Researcher: A phenylalanine on a loop near the N terminus stands out at this site on bacterial small ribosomal subunit protein uS17.

The target sequence is: MSERGFNRTIKGVVVSNKMDKTIVIRAERLVKHPVFHKYTRKHVKYMVHDEKNECKVGDTVIVMESRPLSRLKRWRMLRIVAKAE

The starting nanobody is: EVQLVESGGGLVQTGDSLRLSCAASGSSSEFVIAAWFRQAPGKQRELVARVLIDGRTAYADFAKVRFTISRDTAKQTVYLQMSSLRPEDTAVYYCAVRLDLDPYWGQGTQVTVSS

Folding the sequences together gives this model.
Amino acid sequence: MSERGFNRTIKGVVVSNKMDKTIVIRAERLVKHPVFHKYTRKHVKYMVHDEKNECKVGDTVIVMESRPLSRLKRWRMLRIVAKAE
Amino acid sequence: EVQLVESGGGLVQTGDSLRLSCAASGSSSEFVIAAWFRQAPGKQRELVARVLIDGRTAYADFAKVRFTISRDTAKQTVYLQMSSLRPEDTAVYYCAVRLDLDPYWGQGTQVTVSS
Repeated sequence: MSERGFNRTIKGVVVSNKMDKTIVIRAERLVKHPVFHKYTRKHVKYMVHDEKNECKVGDTVIVMESRPLSRLKRWRMLRIVAKAE
Repeated sequence: EVQLVESGGGLVQTGDSLRLSCAASGSSSEFVIAAWFRQAPGKQRELVARVLIDGRTAYADFAKVRFTISRDTAKQTVYLQMSSLRPEDTAVYYCAVRLDLDPYWGQGTQVTVSS
């Protein structure tokens, strides 16, 4: 659980930027299986606010958890760490 | 890997100013969030201020007028300028940063404001 005001961040790849000021990213989580003692990758999509419309599909971004901007949009774009090639 | 060292705390009188510094070492990555928290004896740790990599800031209500958070990205340093200090500002002040994903916390610096 994050401290109030020190929000969690995640890294993901932009998979959609069709909507105004909104991107969809795909992020990975590593989950250790308690029985098999192996990590598995799970992919999750998040709707992210991109105020400047600066992200393109394929960009790798860091986004911050925020108060909901809409029913499904709870993340904000912070920076592009790698642009699509 | 990353180490945060706070400095600038001390004993001051009501009405004084202090500037806290937090220097990050052990990584060349920029931090995407930097923040100051404080904890007074017997109270929960609370946000004072935070600044994002793009410069956006947020302040707790008690800090909005009297405190200013800033950062020097070239030196991996974050500051908290505190003005018009009051006895209720007495607390241990902690620096916290996120280097993209991982949070890091400093050891804390004591600020004591006497009447």

Modeller: Several nanobody side chains gather around that ring, target F6, while others meet neighboring strands. Every structure and every statement about binding here is a prediction, not a measurement. Numbering is sequential along each chain, not by an antibody scheme.

Researcher: What about R56S with R98K? Binder R56 in CDR2 sits near the like-charged target R76, and R98 in CDR3 touches target F6, R8 and T9 and hydrogen-bonds to the N7 backbone.

Modeller: The pair is computed to be favorable and becomes the baseline. S56 hydrogen-bonds to R76, while K98 gives up R8 but adds a hydrogen bond to T9. Relief of charge repulsion may contribute, though neither replacement is isolated.

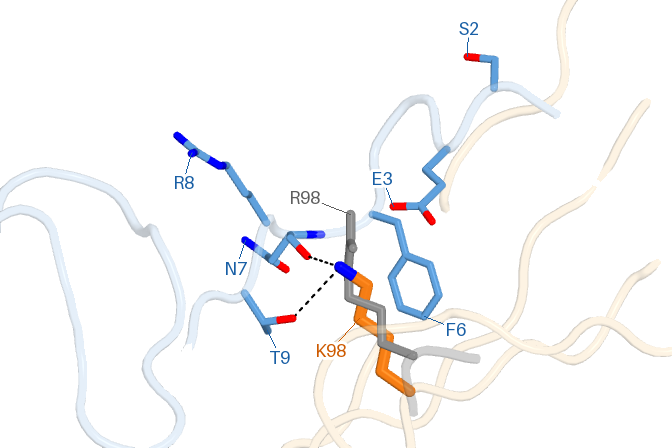
R98K near target F6, N7, R8 and T9, with the old side chain gray, the new one orange and target residues blue. Here and below, any dashes link polar atoms that lie close in one sampled model; the text counts only contacts that most of the models share.

Researcher: And S56D with D102T? S56 has that bond to target R76, and D102 in CDR3 has no lasting contact.

Modeller: The modelled interface is about as good as before, so the baseline stays. D56 forms a salt bridge with R76, and T102 remains out of contact. Perhaps the bridge barely repays the cost of taking water from the charges.

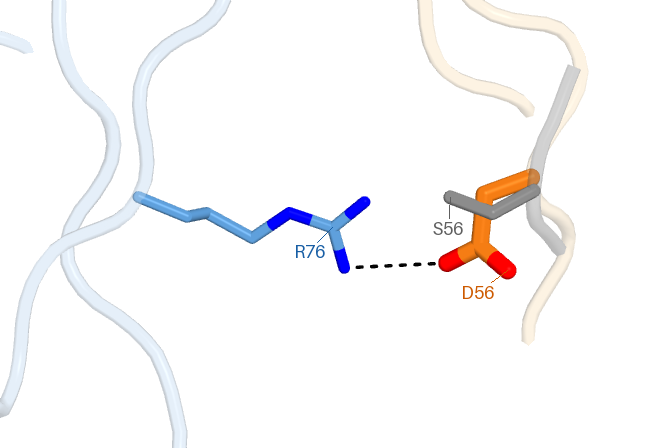
S56D beside target R76.

Researcher: What of E30Y with K98T? The backbone of E30 in CDR1 bonds to target R79, and K98 contacts target F6, N7 and T9.

Modeller: This design is far less likely to bind, by the model. Its placement is too uncertain to read contacts from. Threonine may lack the reach of lysine, but the tyrosine could also be responsible.

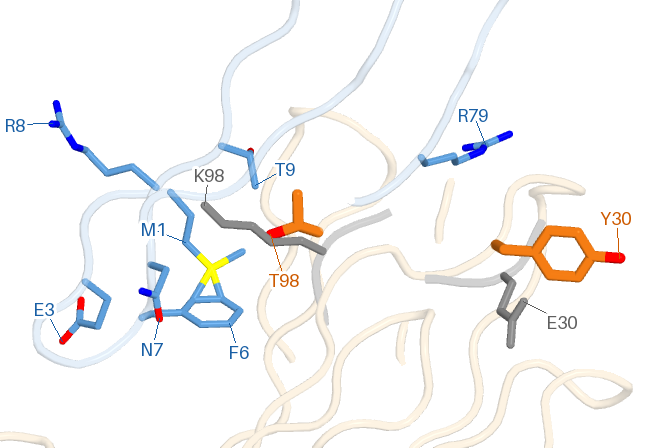
K98T and E30Y with target F6, N7, T9 and R79.

Researcher: How does L99F fare? This CDR3 leucine bonds to target R79 through its backbone.

Modeller: It is expected to hurt. The backbone bond survives, but neighboring binder D100 loses its salt bridge to R79, so the ring may disturb the loop.

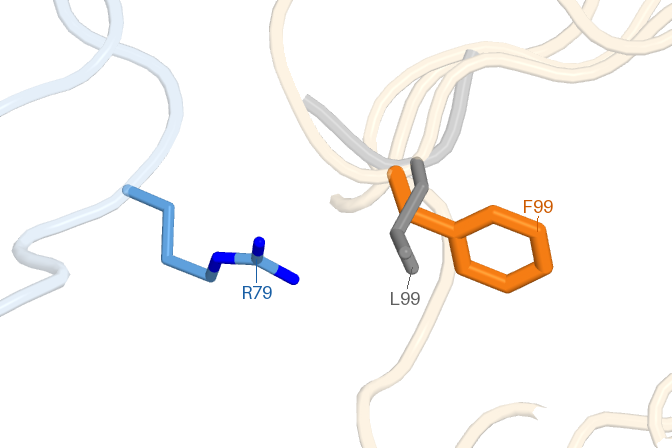
L99F beside target R79.

Researcher: Consider S29R with A35G, both in CDR1. S29 grazes target R79, and A35 rests against target F6.

Modeller: The modelled interface improves, and both replacements enter the baseline. G35 only brushes F6, while binder R50 now meets the ring, possibly using room freed by the missing methyl. Binder R29 lies near the like-charged R79, which does not explain a gain.

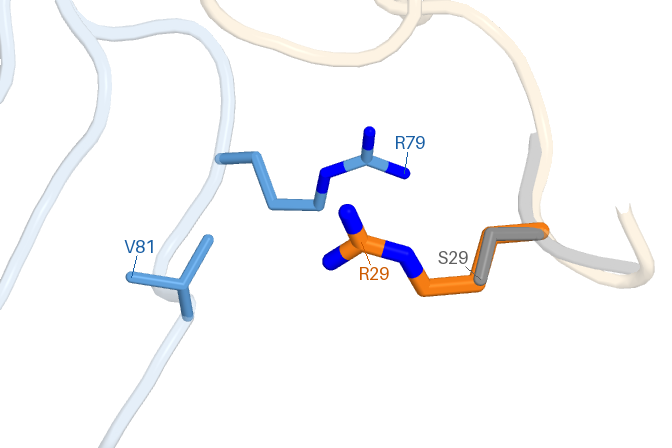
S29R near target R79 and V81.

Researcher: What happens with I33V and A96M? I33 in CDR1 touches target F6 and M64, and A96 at the base of CDR3 touches F6.

Modeller: They are computed to be strongly unfavorable. V33 merely skims target T9, M96 holds no stable contact, and binder K98 loses F6. A shorter side chain on one side and a longer one on the other probably misshape the ring's pocket.

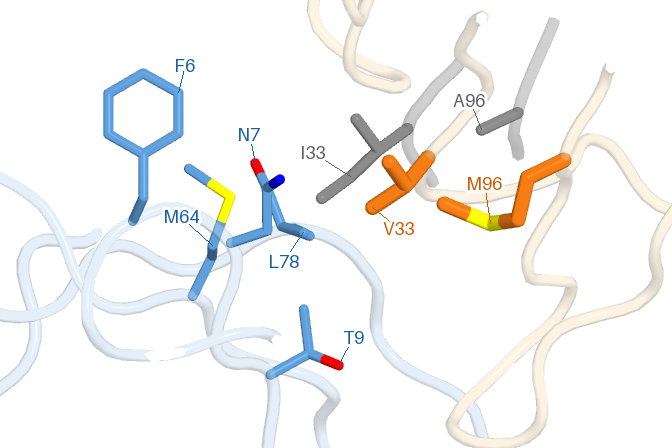
I33V and A96M with target F6, T9 and M64.

Researcher: And I53V together with L99F? I53 in CDR2 lies against target L78 and R79, and the L99 backbone bonds to R79.

Modeller: By the model, binding is less likely. V53 retains only L78, and F99 just grazes target I62 and R79. Since L99F is unfavorable alone, the valine's share is unclear.

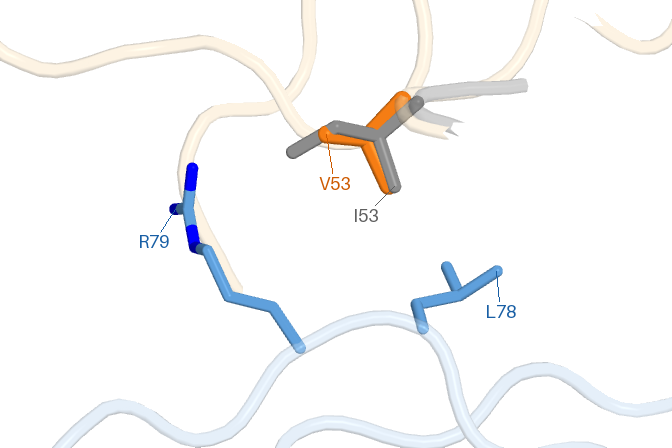
I53V beside target L78 and R79.

Researcher: What does G35P do, where the glycine lightly touches target F6?

Modeller: The modelled interface deteriorates sharply. P35 presses against F6, but binder R50 loses the ring and E30 loses its bond to target R79. Proline removes a backbone NH and restricts the strand, which may distort the binding face.

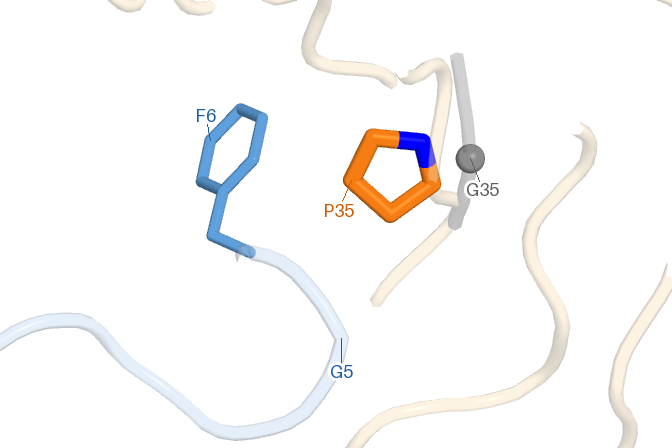
G35P beside target G5 and F6.

Researcher: How about R50V? This CDR2 arginine touches target F6 but sits near the positive target R76.

Modeller: It is computed to be unfavorable. V50 contacts target M1 and F6, and the like-charge pairing is gone, so the contacts offer no clear explanation. The long arginine may simply fit better.

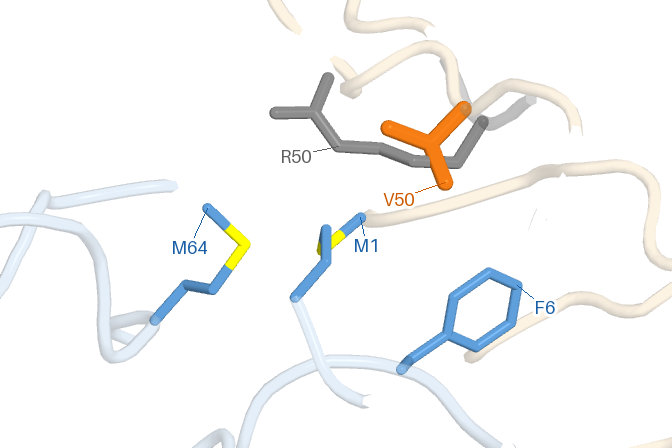
R50V with target M1, F6 and M64.

Researcher: Take I53W with D54W in CDR2. I53 touches target L78 and R79, and D54 forms a salt bridge with target R76.

Modeller: These are expected to hurt badly. W53 hardly reaches L78, and W54 lies against target M64 and R76 without the bridge. The loop probably cannot seat so much bulk, and it gives up a complementary charge.

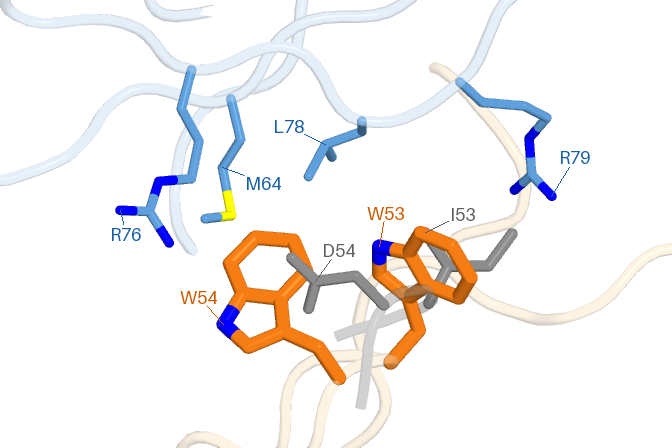
D54W and I53W with target M64, R76, L78 and R79.

Researcher: What about R50D with L101I? R50 touches target F6 near R76, and L101 in CDR3 covers target T9, I10, K11 and I62.

Modeller: Binding becomes much less likely, by the model. D50 touches F6 and bonds to its backbone, while I101 keeps I10 but otherwise meets a different patch, including target A27, V44 and Y46. Binder D54 loses its bridge to R76. The nanobody appears to shift, and either replacement could cause that.

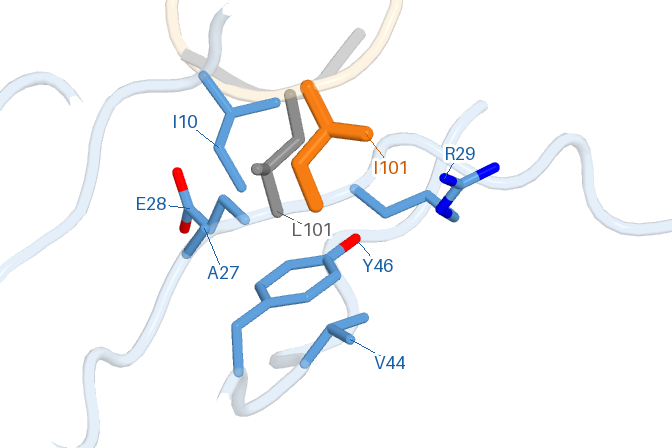
L101I with target I10, A27, V44 and Y46, the old binder laid onto the new pose.

Researcher: And V32Y with K98S? V32 in CDR1 sits against target L78 and R79, and K98 contacts target F6, N7 and T9.

Modeller: The pair is computed to be highly unfavorable, and no reliable binding arrangement emerges. As with threonine, a short residue at 98 may leave a gap, but again a new tyrosine confounds the comparison.

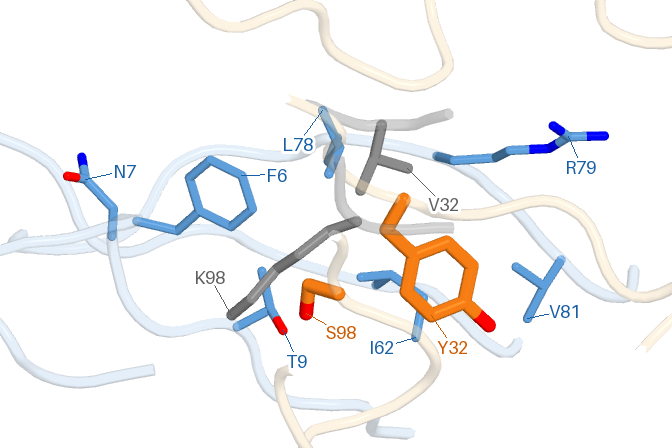
K98S and V32Y with target F6, T9, L78 and R79.

Researcher: What of L101Y alone, replacing the leucine over target T9, I10, K11 and I62?

Modeller: The modelled interface deteriorates greatly. Y101 keeps K11 and I62 but loses T9 and I10. A flat ring seems to fit this strand less well than leucine does.

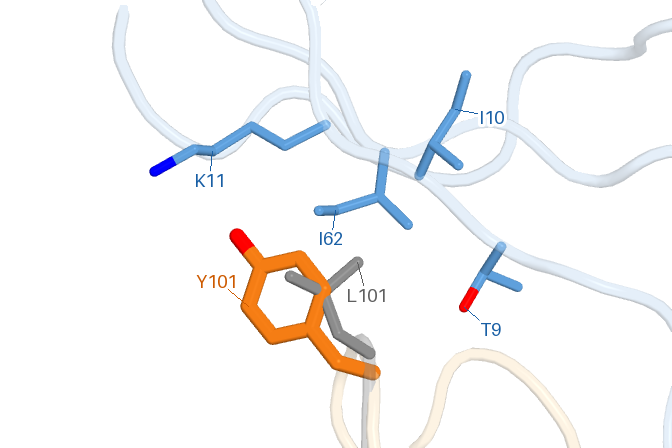
L101Y with target T9, I10, K11 and I62.

Researcher: How do I33Y and D100Y fare? I33 touches target F6 and M64. D100 in CDR3 touches target I62, forms a salt bridge with R79 and bonds to T9 through its backbone.

Modeller: Together they are expected to hurt. Y33 keeps F6 and bonds to the target G5 backbone, but leaves M64. Y100 keeps the T9 bond and lies against target I62, R79 and V81. The added packing may not compensate for the lost salt bridge.

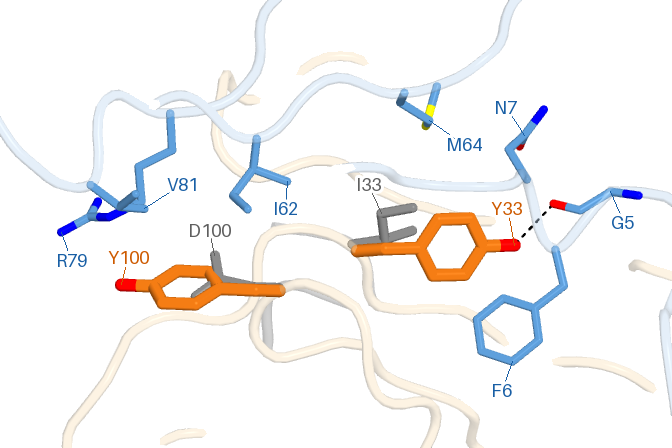
D100Y and I33Y with target G5, F6, I62, R79 and V81.

Researcher: And P103D? In the baseline, this CDR3 proline makes no persistent contact.

Modeller: It is expected to help, and the baseline takes it up. D103 only brushes target F6, but in the framework L47 gains a backbone hydrogen bond with target E3, and W105 meets target G5. Binder R50 loses F6, and K98 loses its hydrogen bonds. The benefit is probably indirect, perhaps from a freer CDR3 letting the target's loop resettle.

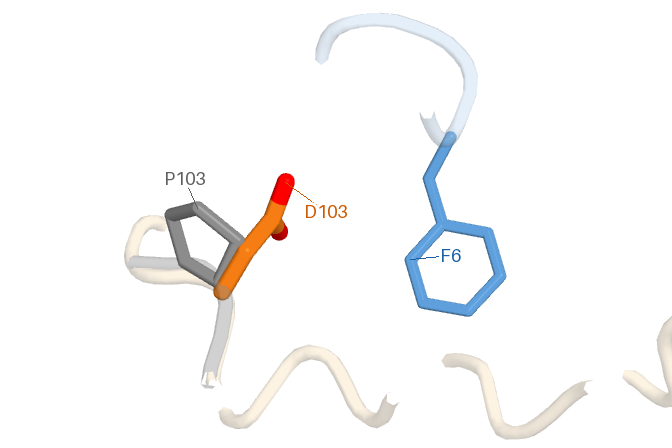
P103D near target F6.

Researcher: What about R29E with G35A? Binder R29 is near the like-charged target R79, and G35 grazes target F6.

Modeller: This design is less likely to bind, by the model, and the baseline stays. E29 finds no steady partner, A35 rests against F6, and binder E30 and L99 lose their backbone bonds to R79. This fits a preference for glycine at 35, though the charge reversal could matter too.

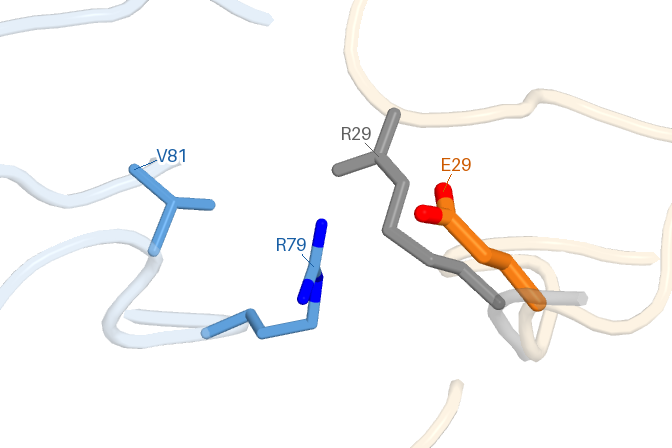
R29E near target R79 and V81.

Researcher: And V32N with L101E? V32 touches target L78 and R79, and L101 now touches target I10 and K11.

Modeller: The modelled interface deteriorates. N32 keeps L78 and hydrogen-bonds to R79. E101 keeps I10, bonds to the K11 backbone and forms a salt bridge with the target's own R29. However, the backbone bonds from binder E30 and L99 to R79 disappear. These positions may suit nonpolar side chains better.

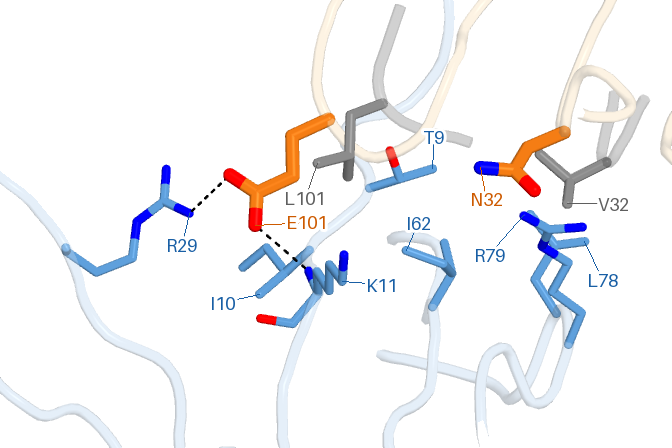
L101E and V32N with target I10, K11, R29, L78 and R79.

Researcher: Which design comes out best overall?

Modeller: The one carrying S29R, A35G, R56S, R98K and P103D. Its predicted interface is confident, and by the model it is far more likely to bind than the starting nanobody.

Its sequence is: EVQLVESGGGLVQTGDSLRLSCAASGSSREFVIAGWFRQAPGKQRELVARVLIDGSTAYADFAKVRFTISRDTAKQTVYLQMSSLRPEDTAVYYCAVKLDLDDYWGQGTQVTVSS

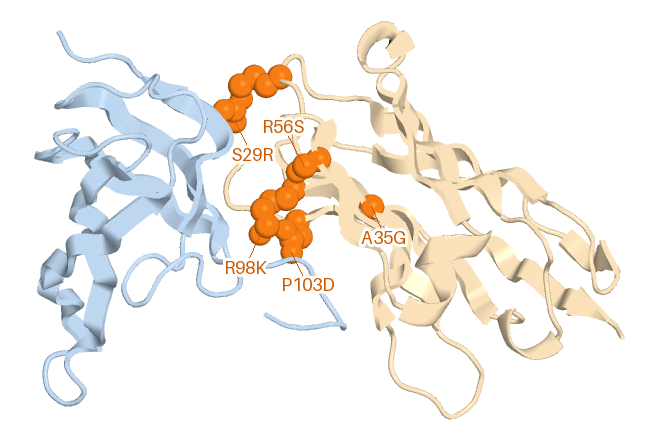
The final complex, with the target pale blue, the binder pale orange and side chains that differ from the start as orange spheres.

Researcher: So what does this target want from a binder?

Modeller: The predictions favor a pocket for target F6 lined by binder I33, F37, A96 and K98, with glycine at 35. On the strands they favor moderately sized aliphatic side chains: V32 and I53 against target L78 and R79, and L101 against I10 and K11. Binder D54 and D100 pair with target R76 and R79, and the backbones of E30 and L99 also hold R79. Serine or aspartate suits 56, arginine suits 50, and aspartate beats proline at 103.

The predictions argue against proline at 35, phenylalanine at 99 and tyrosine at 101. Less certainly, because the replacements come in pairs, they discourage short side chains at 98, bulk at 53, 54 or 96, and polar substitutes at 32 and 101.